The target is a PIN domain-containing protein.

Target sequence: MSIVLIDTCVLTDLATPESECFPWSADTLECLDADHVFVINPIIYAECAIGYTTIEEMEAFIAHLDFSVKPLPHEALFLAGKAFLHYRKNKGLKSNVLPDFFIGAHAAVEKYLLMTRDKGRFSTYFPSVELILPFQ

Starting nanobody, with residues counted one by one from the first: QVQLQESGGGLVQAGGSLRLSCAASGNISSLGFMGWYRQAPGKEREFVAGIVRSIIGYADSVKGRFTISRDNAKNTVYLQMNSLKPEDTAVYYCAARDREEGKFYWGQGTQVTVSS

The two are predicted to dock like this:
Amino acid sequence: MSIVLIDTCVLTDLATPESECFPWSADTLECLDADHVFVINPIIYAECAIGYTTIEEMEAFIAHLDFSVKPLPHEALFLAGKAFLHYRKNKGLKSNVLPDFFIGAHAAVEKYLLMTRDKGRFSTYFPSVELILPFQ
Amino acid sequence: QVQLQESGGGLVQAGGSLRLSCAASGNISSLGFMGWYRQAPGKEREFVAGIVRSIIGYADSVKGRFTISRDNAKNTVYLQMNSLKPEDTAVYYCAARDREEGKFYWGQGTQVTVSS
């Protein structure tokens, strides 16, 4: 039973049925459901929470999807910091550790599959992580 | 190679109800998402409701008034539309996505007209 970390964009799609991407994210989730366990982490939780008025509404949504929230181990936090340092040395303009570095590092350390619509910085800074793209 | 056939549209007074149906036929074994979209004259097509197995979603404008359901044995999706308003007037299209090809199939649409 493989474990899949659900990136913020996918979780947001599932919460936003009017999105053009909802059918793609929902179909991919349902295709994997029989053989996979789905998780999110505190970073993904926090990003998705922007769209909720109360924690109770957010918790009800997560419970409906049967997603568990996994804490980030120290190894993932350390790796995220090192990946951000590499990003800045490659002339990255952001001054704070980006959510992608925490998310990518978590998947890399725990050997999760990562379901996302945007391979972006994941493919550059976490090439060992196997990505699940909703359209593939 | 998927055909979608909508039915149930028509003319209704504000506050009334209609039930739309969409039957899928052809090579349907890998269909996943099914849903309803609508297009009013001079406007872009907009999402109304969608269903993927256990996940159901509604546009904010119809939440609480419309209910989507699916009969998997008949490969048919339904849209129960209650408390209809003139702004619900549109052509309603059924859509389905094939999970293996990633392709959307669309019905020809059914007219819903809500008079005030």

The structures and binding outcomes described here all come from computation, not from laboratory measurement.

The first design carries two substitutions in CDR1, the first binding loop: G32E and F33L. G32 has no side chain, and F33 has a large aromatic ring. The model cannot place the starting nanobody reliably on the target, so what either residue touches is unknown. The pair scores below the starting design, which remains the best design so far. The new residues have no dependable placement either. One possible reason is that E32 adds negative charge to a binder facing a target rich in acidic residues.

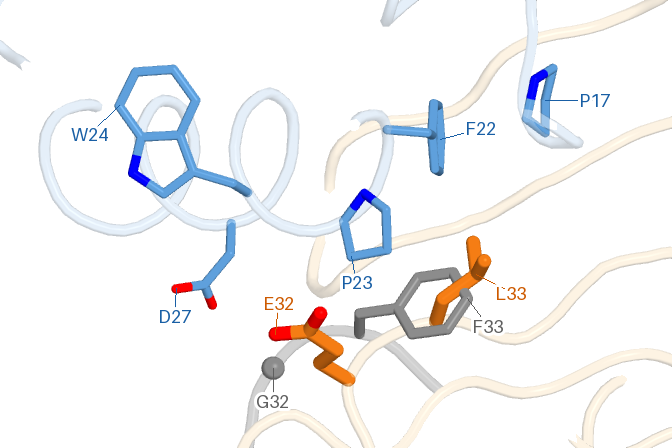
Close-up of G32E and F33L, with the old side chains in gray, the new ones in orange and target residues, including F22, W24 and D27, in blue. Only one of the repeated predictions is pictured each time, with dashes for its possible hydrogen bonds; only those that persist from model to model count as bonds in the text.

The next design combines V52K in CDR2 with R97Y in CDR3. The first trades a compact, greasy side chain for a long, positively charged one; the second trades a positive charge for an aromatic ring. The old contacts are again unknown. Predicted binding is reduced, and the starting design stays in place. No reliable contacts appear, and because the substitutions come together, the drop cannot be assigned to either.

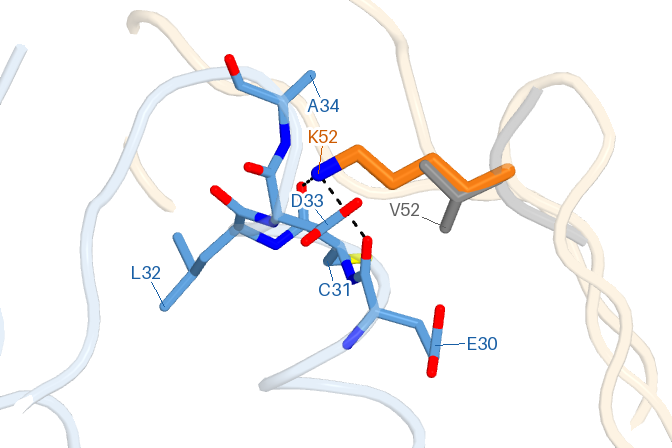
Close-up of V52K, with the old binder laid onto the new pose and target residues E30, C31 and D33 drawn.

R99F, in CDR3, is a single substitution. It replaces a long, positively charged side chain, whose contacts the model cannot settle, with a flat, uncharged aromatic one. It is predicted to be damaging, and the best design so far does not change. F99 has no dependable contacts to report. Losing a positive charge that could attract the target's acids is a plausible cause.

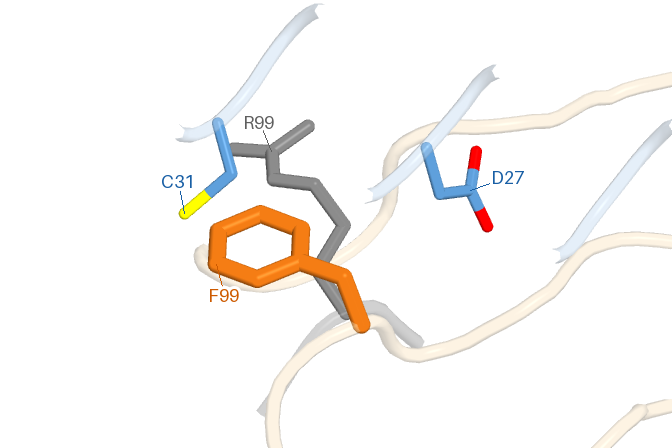
Close-up of R99F near target residues D27 and C31.

Four substitutions arrive together in the following design: F33Y in CDR1, V52I and Y58T in CDR2, and G102F in CDR3. F33Y adds a hydroxyl to the ring, V52I slightly enlarges a greasy side chain, Y58T removes a ring and G102F introduces one. None of the original residues has a settled partner on the target. The combination scores below the best design so far and is not carried forward. The new residues are no better placed, so the contacts do not explain the result.

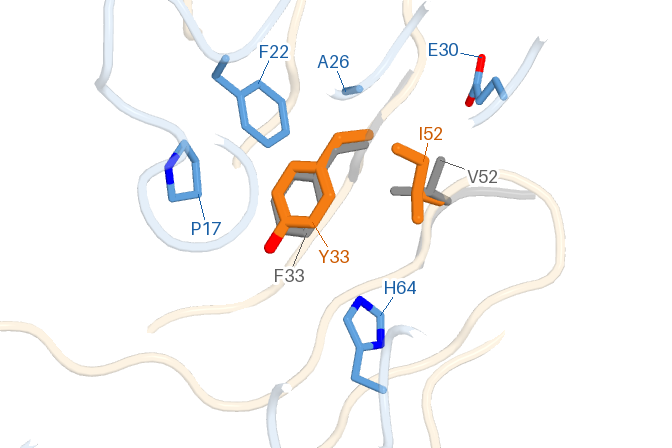
Close-up of F33Y and V52I, with the old binder laid onto the new pose and target residues including F22, A26 and E30 drawn.

F33D and R53Y are tried as a pair, one in CDR1 and the other in CDR2. An aromatic ring becomes an acid, and a positively charged arginine becomes a neutral tyrosine. What F33 and R53 touch beforehand is unresolved. The outcome is reduced predicted binding, so the starting design is kept. No clear contacts emerge. Both substitutions make the binder more negative, which probably suits an acidic target poorly, though their separate effects are unknown.

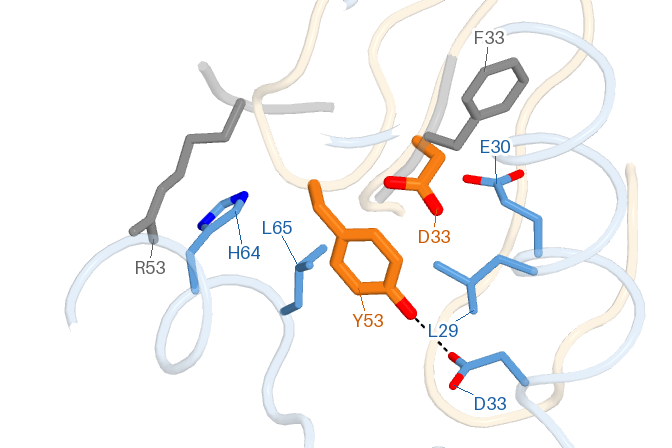
Close-up of F33D and R53Y, with the old binder laid onto the new pose and target residues including E30, D33 and H64 drawn.

R97N changes CDR3 alone. Arginine is long and positively charged, while asparagine is short, polar and uncharged; the arginine's contacts are not known at this stage. The design scores below the best so far, and R97 is retained. N97 gains no reliable partner. It may simply offer too little, having lost both reach and charge.

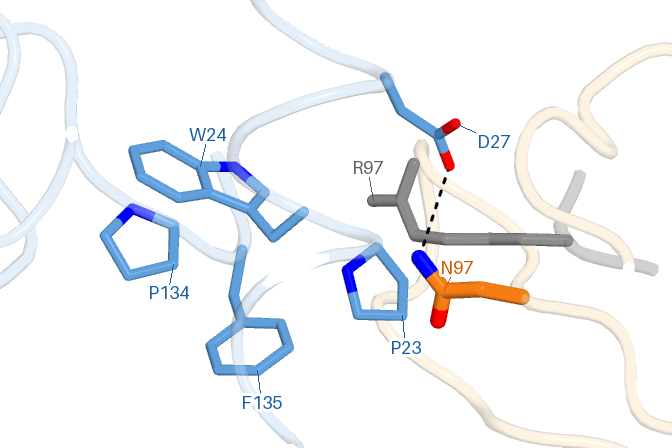
Close-up of R97N near target residues P23, W24 and D27.

I55M, also made alone, sits in CDR2. Both side chains are greasy and similar in size, but methionine is more flexible. I55 has no settled contacts to compare. Predicted binding is essentially unchanged: the substitution is tolerated, but the best design so far stays as it is. M55 has no dependable placement. The similar size and greasiness of the two residues probably account for the small effect.

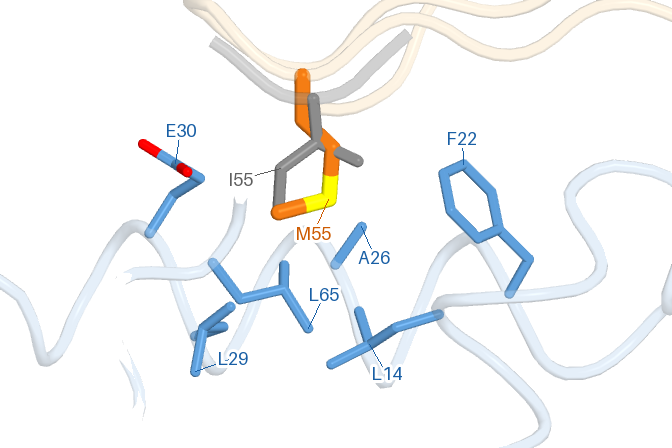
Close-up of I55M near target residues F22, A26 and L29.

Another design joins R53T and Y58F in CDR2 to R97K and R99I in CDR3. Two arginines lose their charge, a third becomes the shorter but still positive lysine, and a tyrosine loses its hydroxyl. The original contacts remain unknown. Together the changes are predicted to be damaging, and none is kept. The model finds no reliable contacts for the new residues. The net loss of positive charge may contribute, but four simultaneous changes prevent a firmer reading.

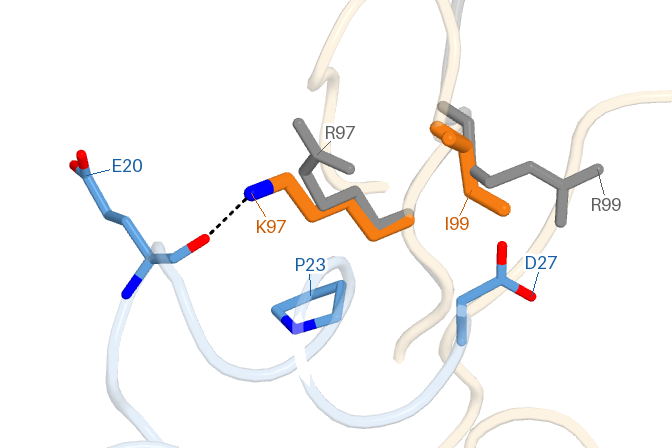
Close-up of R97K and R99I, with the old binder laid onto the new pose and target residues E20, P23 and D27 drawn.

I55V in CDR2 is paired with R99I in CDR3. Valine is a slightly smaller greasy residue than isoleucine, while R99I again exchanges positive charge for greasiness. Neither original residue has a known partner. This design scores below the best design so far and is set aside, with no trustworthy contacts for V55 or I99. The lost charge at position 99 is a possible cause, but I55V is not ruled out.

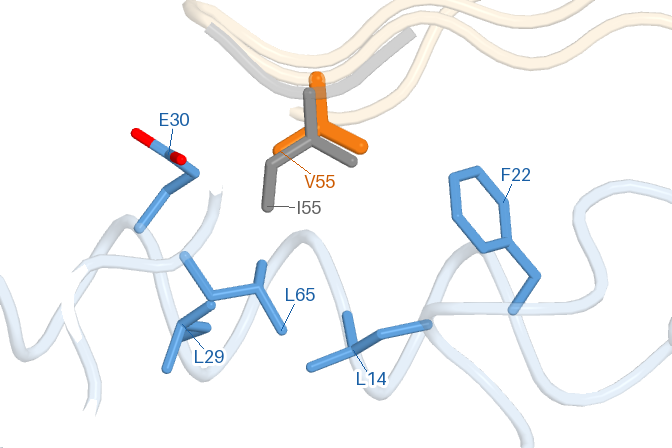
Close-up of I55V near target residues F22, L29 and L65.

Y58R stands alone in CDR2, replacing an aromatic ring with a long, positively charged chain. The contacts of Y58 are unresolved. Predicted binding is reduced, so the tyrosine remains. R58 has no reliable contacts, and nothing in the model explains the drop. It does show that added positive charge is not automatically helpful, even against an acidic target.

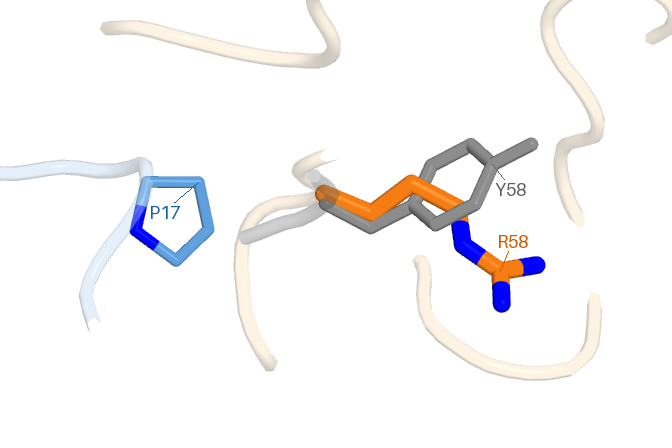
Close-up of Y58R near target residue P17.

V52I in CDR2 comes next, together with R97D in CDR3. The first slightly enlarges a greasy side chain; the second turns a positive charge into a negative one. Both original residues lack settled contacts. The pair is predicted to be damaging, and the best design so far is unchanged. The new contacts are equally uncertain. Reversing the charge at position 97 could cause repulsion from the target's acids, but V52I may share the blame.

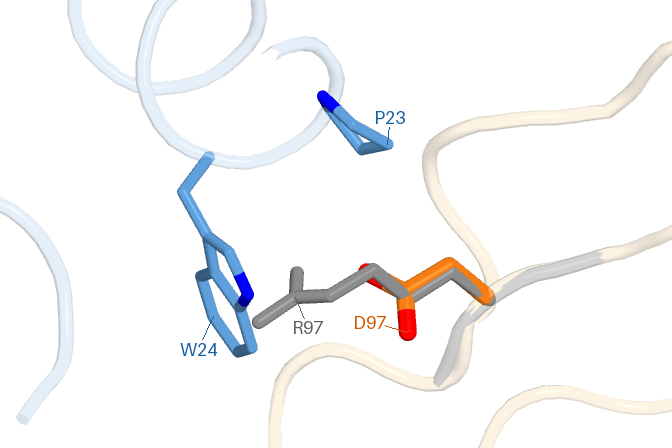
Close-up of R97D, with the old binder laid onto the new pose and target residues P23 and W24 drawn.

Four loop positions change in the design that follows: F33L in CDR1, S54M and G57S in CDR2, and R99E in CDR3. They shrink a greasy group, add one, add a small polar group and reverse a charge. None of the old residues has a known partner. The set scores below the best design so far and is dropped, again without reliable contacts. R99E may repel the acidic target, though no single substitution can be held responsible.

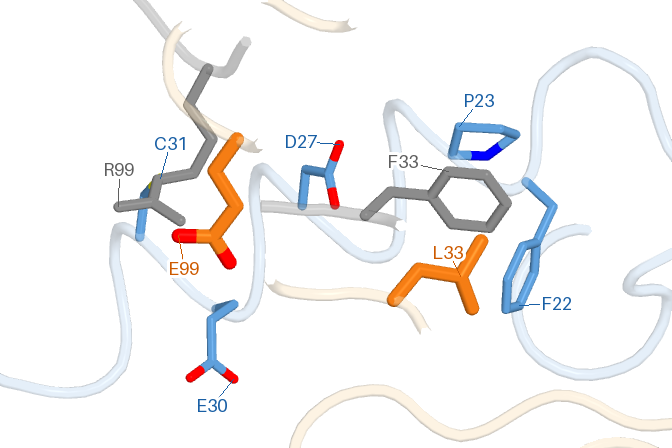
Close-up of F33L and R99E near target residues including F22, D27 and E30.

V52T is a single substitution in CDR2. Valine and threonine are close in size, but threonine carries a hydroxyl. V52 has no dependable contacts beforehand. This design scores far above the previous best and becomes the best design so far. The model now places the nanobody with confidence: T52 rests against the target's A26 and D27 and hydrogen-bonds to E30. Threonine's added polarity, at little cost in size, likely suits this spot beside an acid.

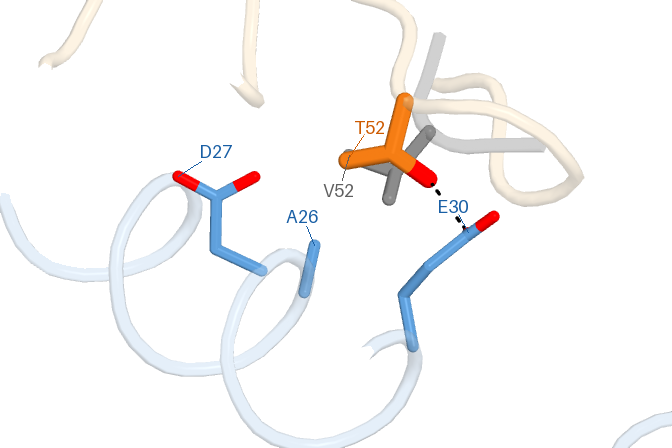
Close-up of V52T near target residues A26, D27 and E30.

With contacts now visible, the next design brings I55K in CDR2 and E100W, G102V and F104V in CDR3. Beforehand, I55 lies against the target's F22 and A26, F104 lies against P23, and E100 and G102 only graze F135. Predicted binding is greatly reduced, and the T52 design is retained. The reliable placement disappears, so the new residues have no contacts to list. I55K probably hurts by putting charge against greasy F22 and A26, but the other three may also matter.

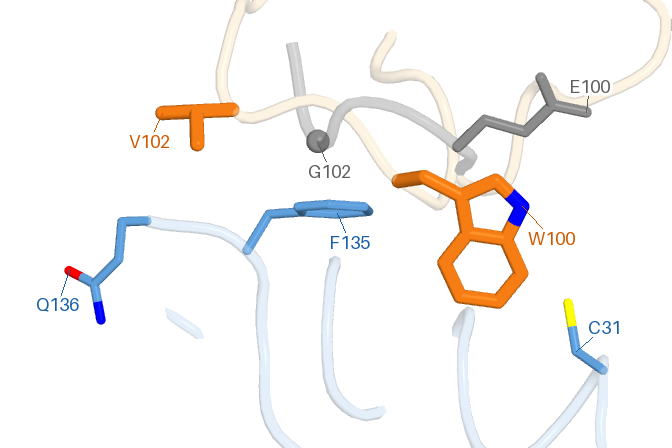
Close-up of E100W and G102V, with the variant laid onto the earlier design's pose and target residues C31, F135 and Q136 drawn.

G32Y is now made alone in CDR1. It puts a large aromatic side chain where glycine has none, and G32 makes only slight contact with the target's D27. The substitution is predicted to be strongly damaging, so glycine stays. The confident placement is lost, leaving Y32 without defined contacts. The glycine's faint contact does not explain so large a fall.

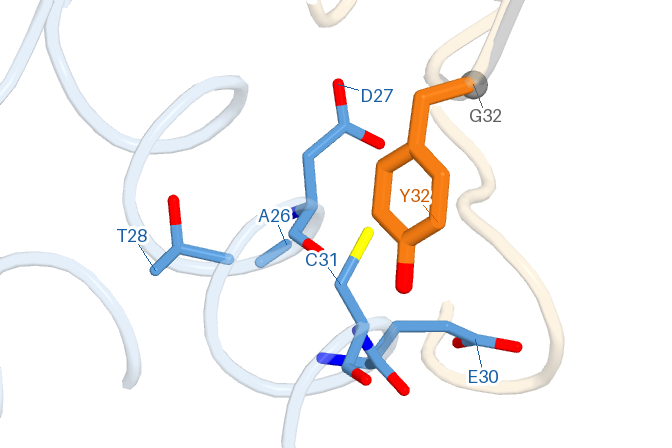
Close-up of G32Y, with the variant laid onto the earlier design's pose and target residues including D27, E30 and C31 drawn.

E100R and E101K reverse two neighbouring negative charges in CDR3. Both glutamates lightly brush the target's F135. The pair scores above the best design so far and is carried forward. Neither R100 nor K101 keeps a steady contact, and S54 loses a hydrogen bond from its backbone to E30. Direct contacts therefore do not account for the gain; a more favorable overall charge against the acidic target is a plausible explanation.

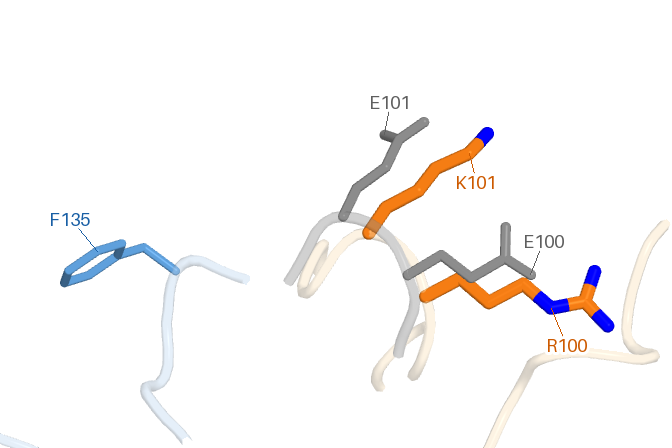
Close-up of E100R and E101K near target residue F135.

The next design combines G32Y in CDR1, S54R and Y58S in CDR2, and R97Y in CDR3. Beforehand, G32 lightly touches the target's D27, S54 grazes E30, and Y58 brushes P17. R97 lies against P23 and W24 and forms a salt bridge with D27. Predicted binding is greatly improved, and all four substitutions enter the best design so far. Y32 contacts D27, E30 and C31, with a backbone hydrogen bond to D27. R54 lies against D33 and F38, forms a salt bridge with D33 and hydrogen-bonds to the backbone of L65. S58 still only brushes P17, while Y97 keeps contact with P23, W24 and D27 but gives up the salt bridge. F33 gains contact with A26 and D27; T52 now rests against E30 but loses its hydrogen bond. R54's new charge pairing is a likely contributor, though the four effects are not separated.

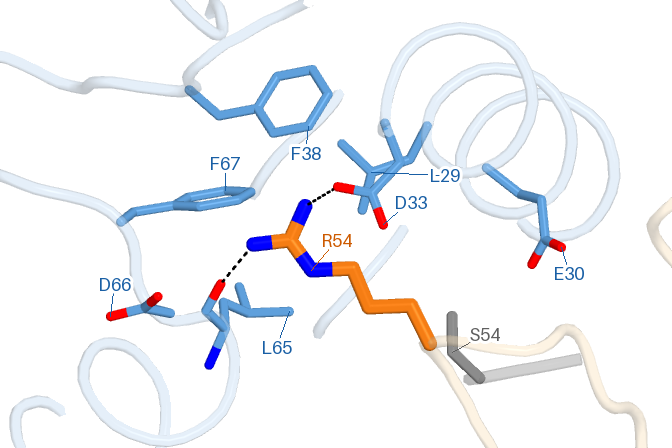
Close-up of S54R near target residues including D33, F38 and L65.

This last design is the best overall, scoring far above the starting nanobody.

Final nanobody sequence: QVQLQESGGGLVQAGGSLRLSCAASGNISSLYFMGWYRQAPGKEREFVAGITRRIIGSADSVKGRFTISRDNAKNTVYLQMNSLKPEDTAVYYCAAYDRRKGKFYWGQGTQVTVSS

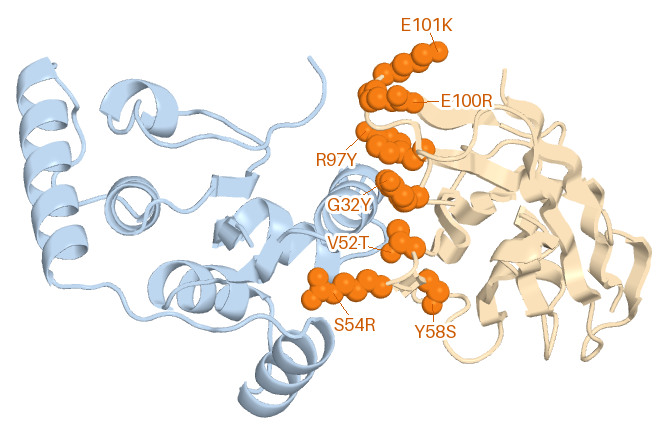
The whole final complex, with the target in pale blue, the binder in pale orange and the side chains that differ from the start shown as orange spheres.

The predictions favor a binder that meets two features of this target: a greasy patch around F22, P23, W24 and A26, and the acids D27, E30 and D33 beside it. For the patch, F33, I55, Y97 and F104 supply greasy or aromatic surface, helped by F47 in the framework. Position 55 tolerates methionine; lysine appears only in a combination that fares far worse. At 33, leucine, tyrosine and aspartate all appear in weaker designs, but never alone.

For the acids, the final model pairs R53 with E30, R54 with D33 and R99 with D27. Keeping arginine at 99 has the firmest support: phenylalanine alone lowers the prediction, and isoleucine and glutamate appear only in weaker combinations. Positive residues at 100 and 101 are favored as a pair, even without steady contacts. Charge still has to suit its position, since arginine at 58 is unfavorable.

Position 52 favors small, polar threonine, the clearest single gain. Tyrosine at 32 and 97 depends on context: G32Y fails alone, and R97Y accompanies a loss in one combination, yet both belong to the best design. The predictions advise against adding negative charge to the loops or placing charge against the greasy patch. One weak spot remains untested: the binder's D60 sits close to the target's E18, where like charges may repel.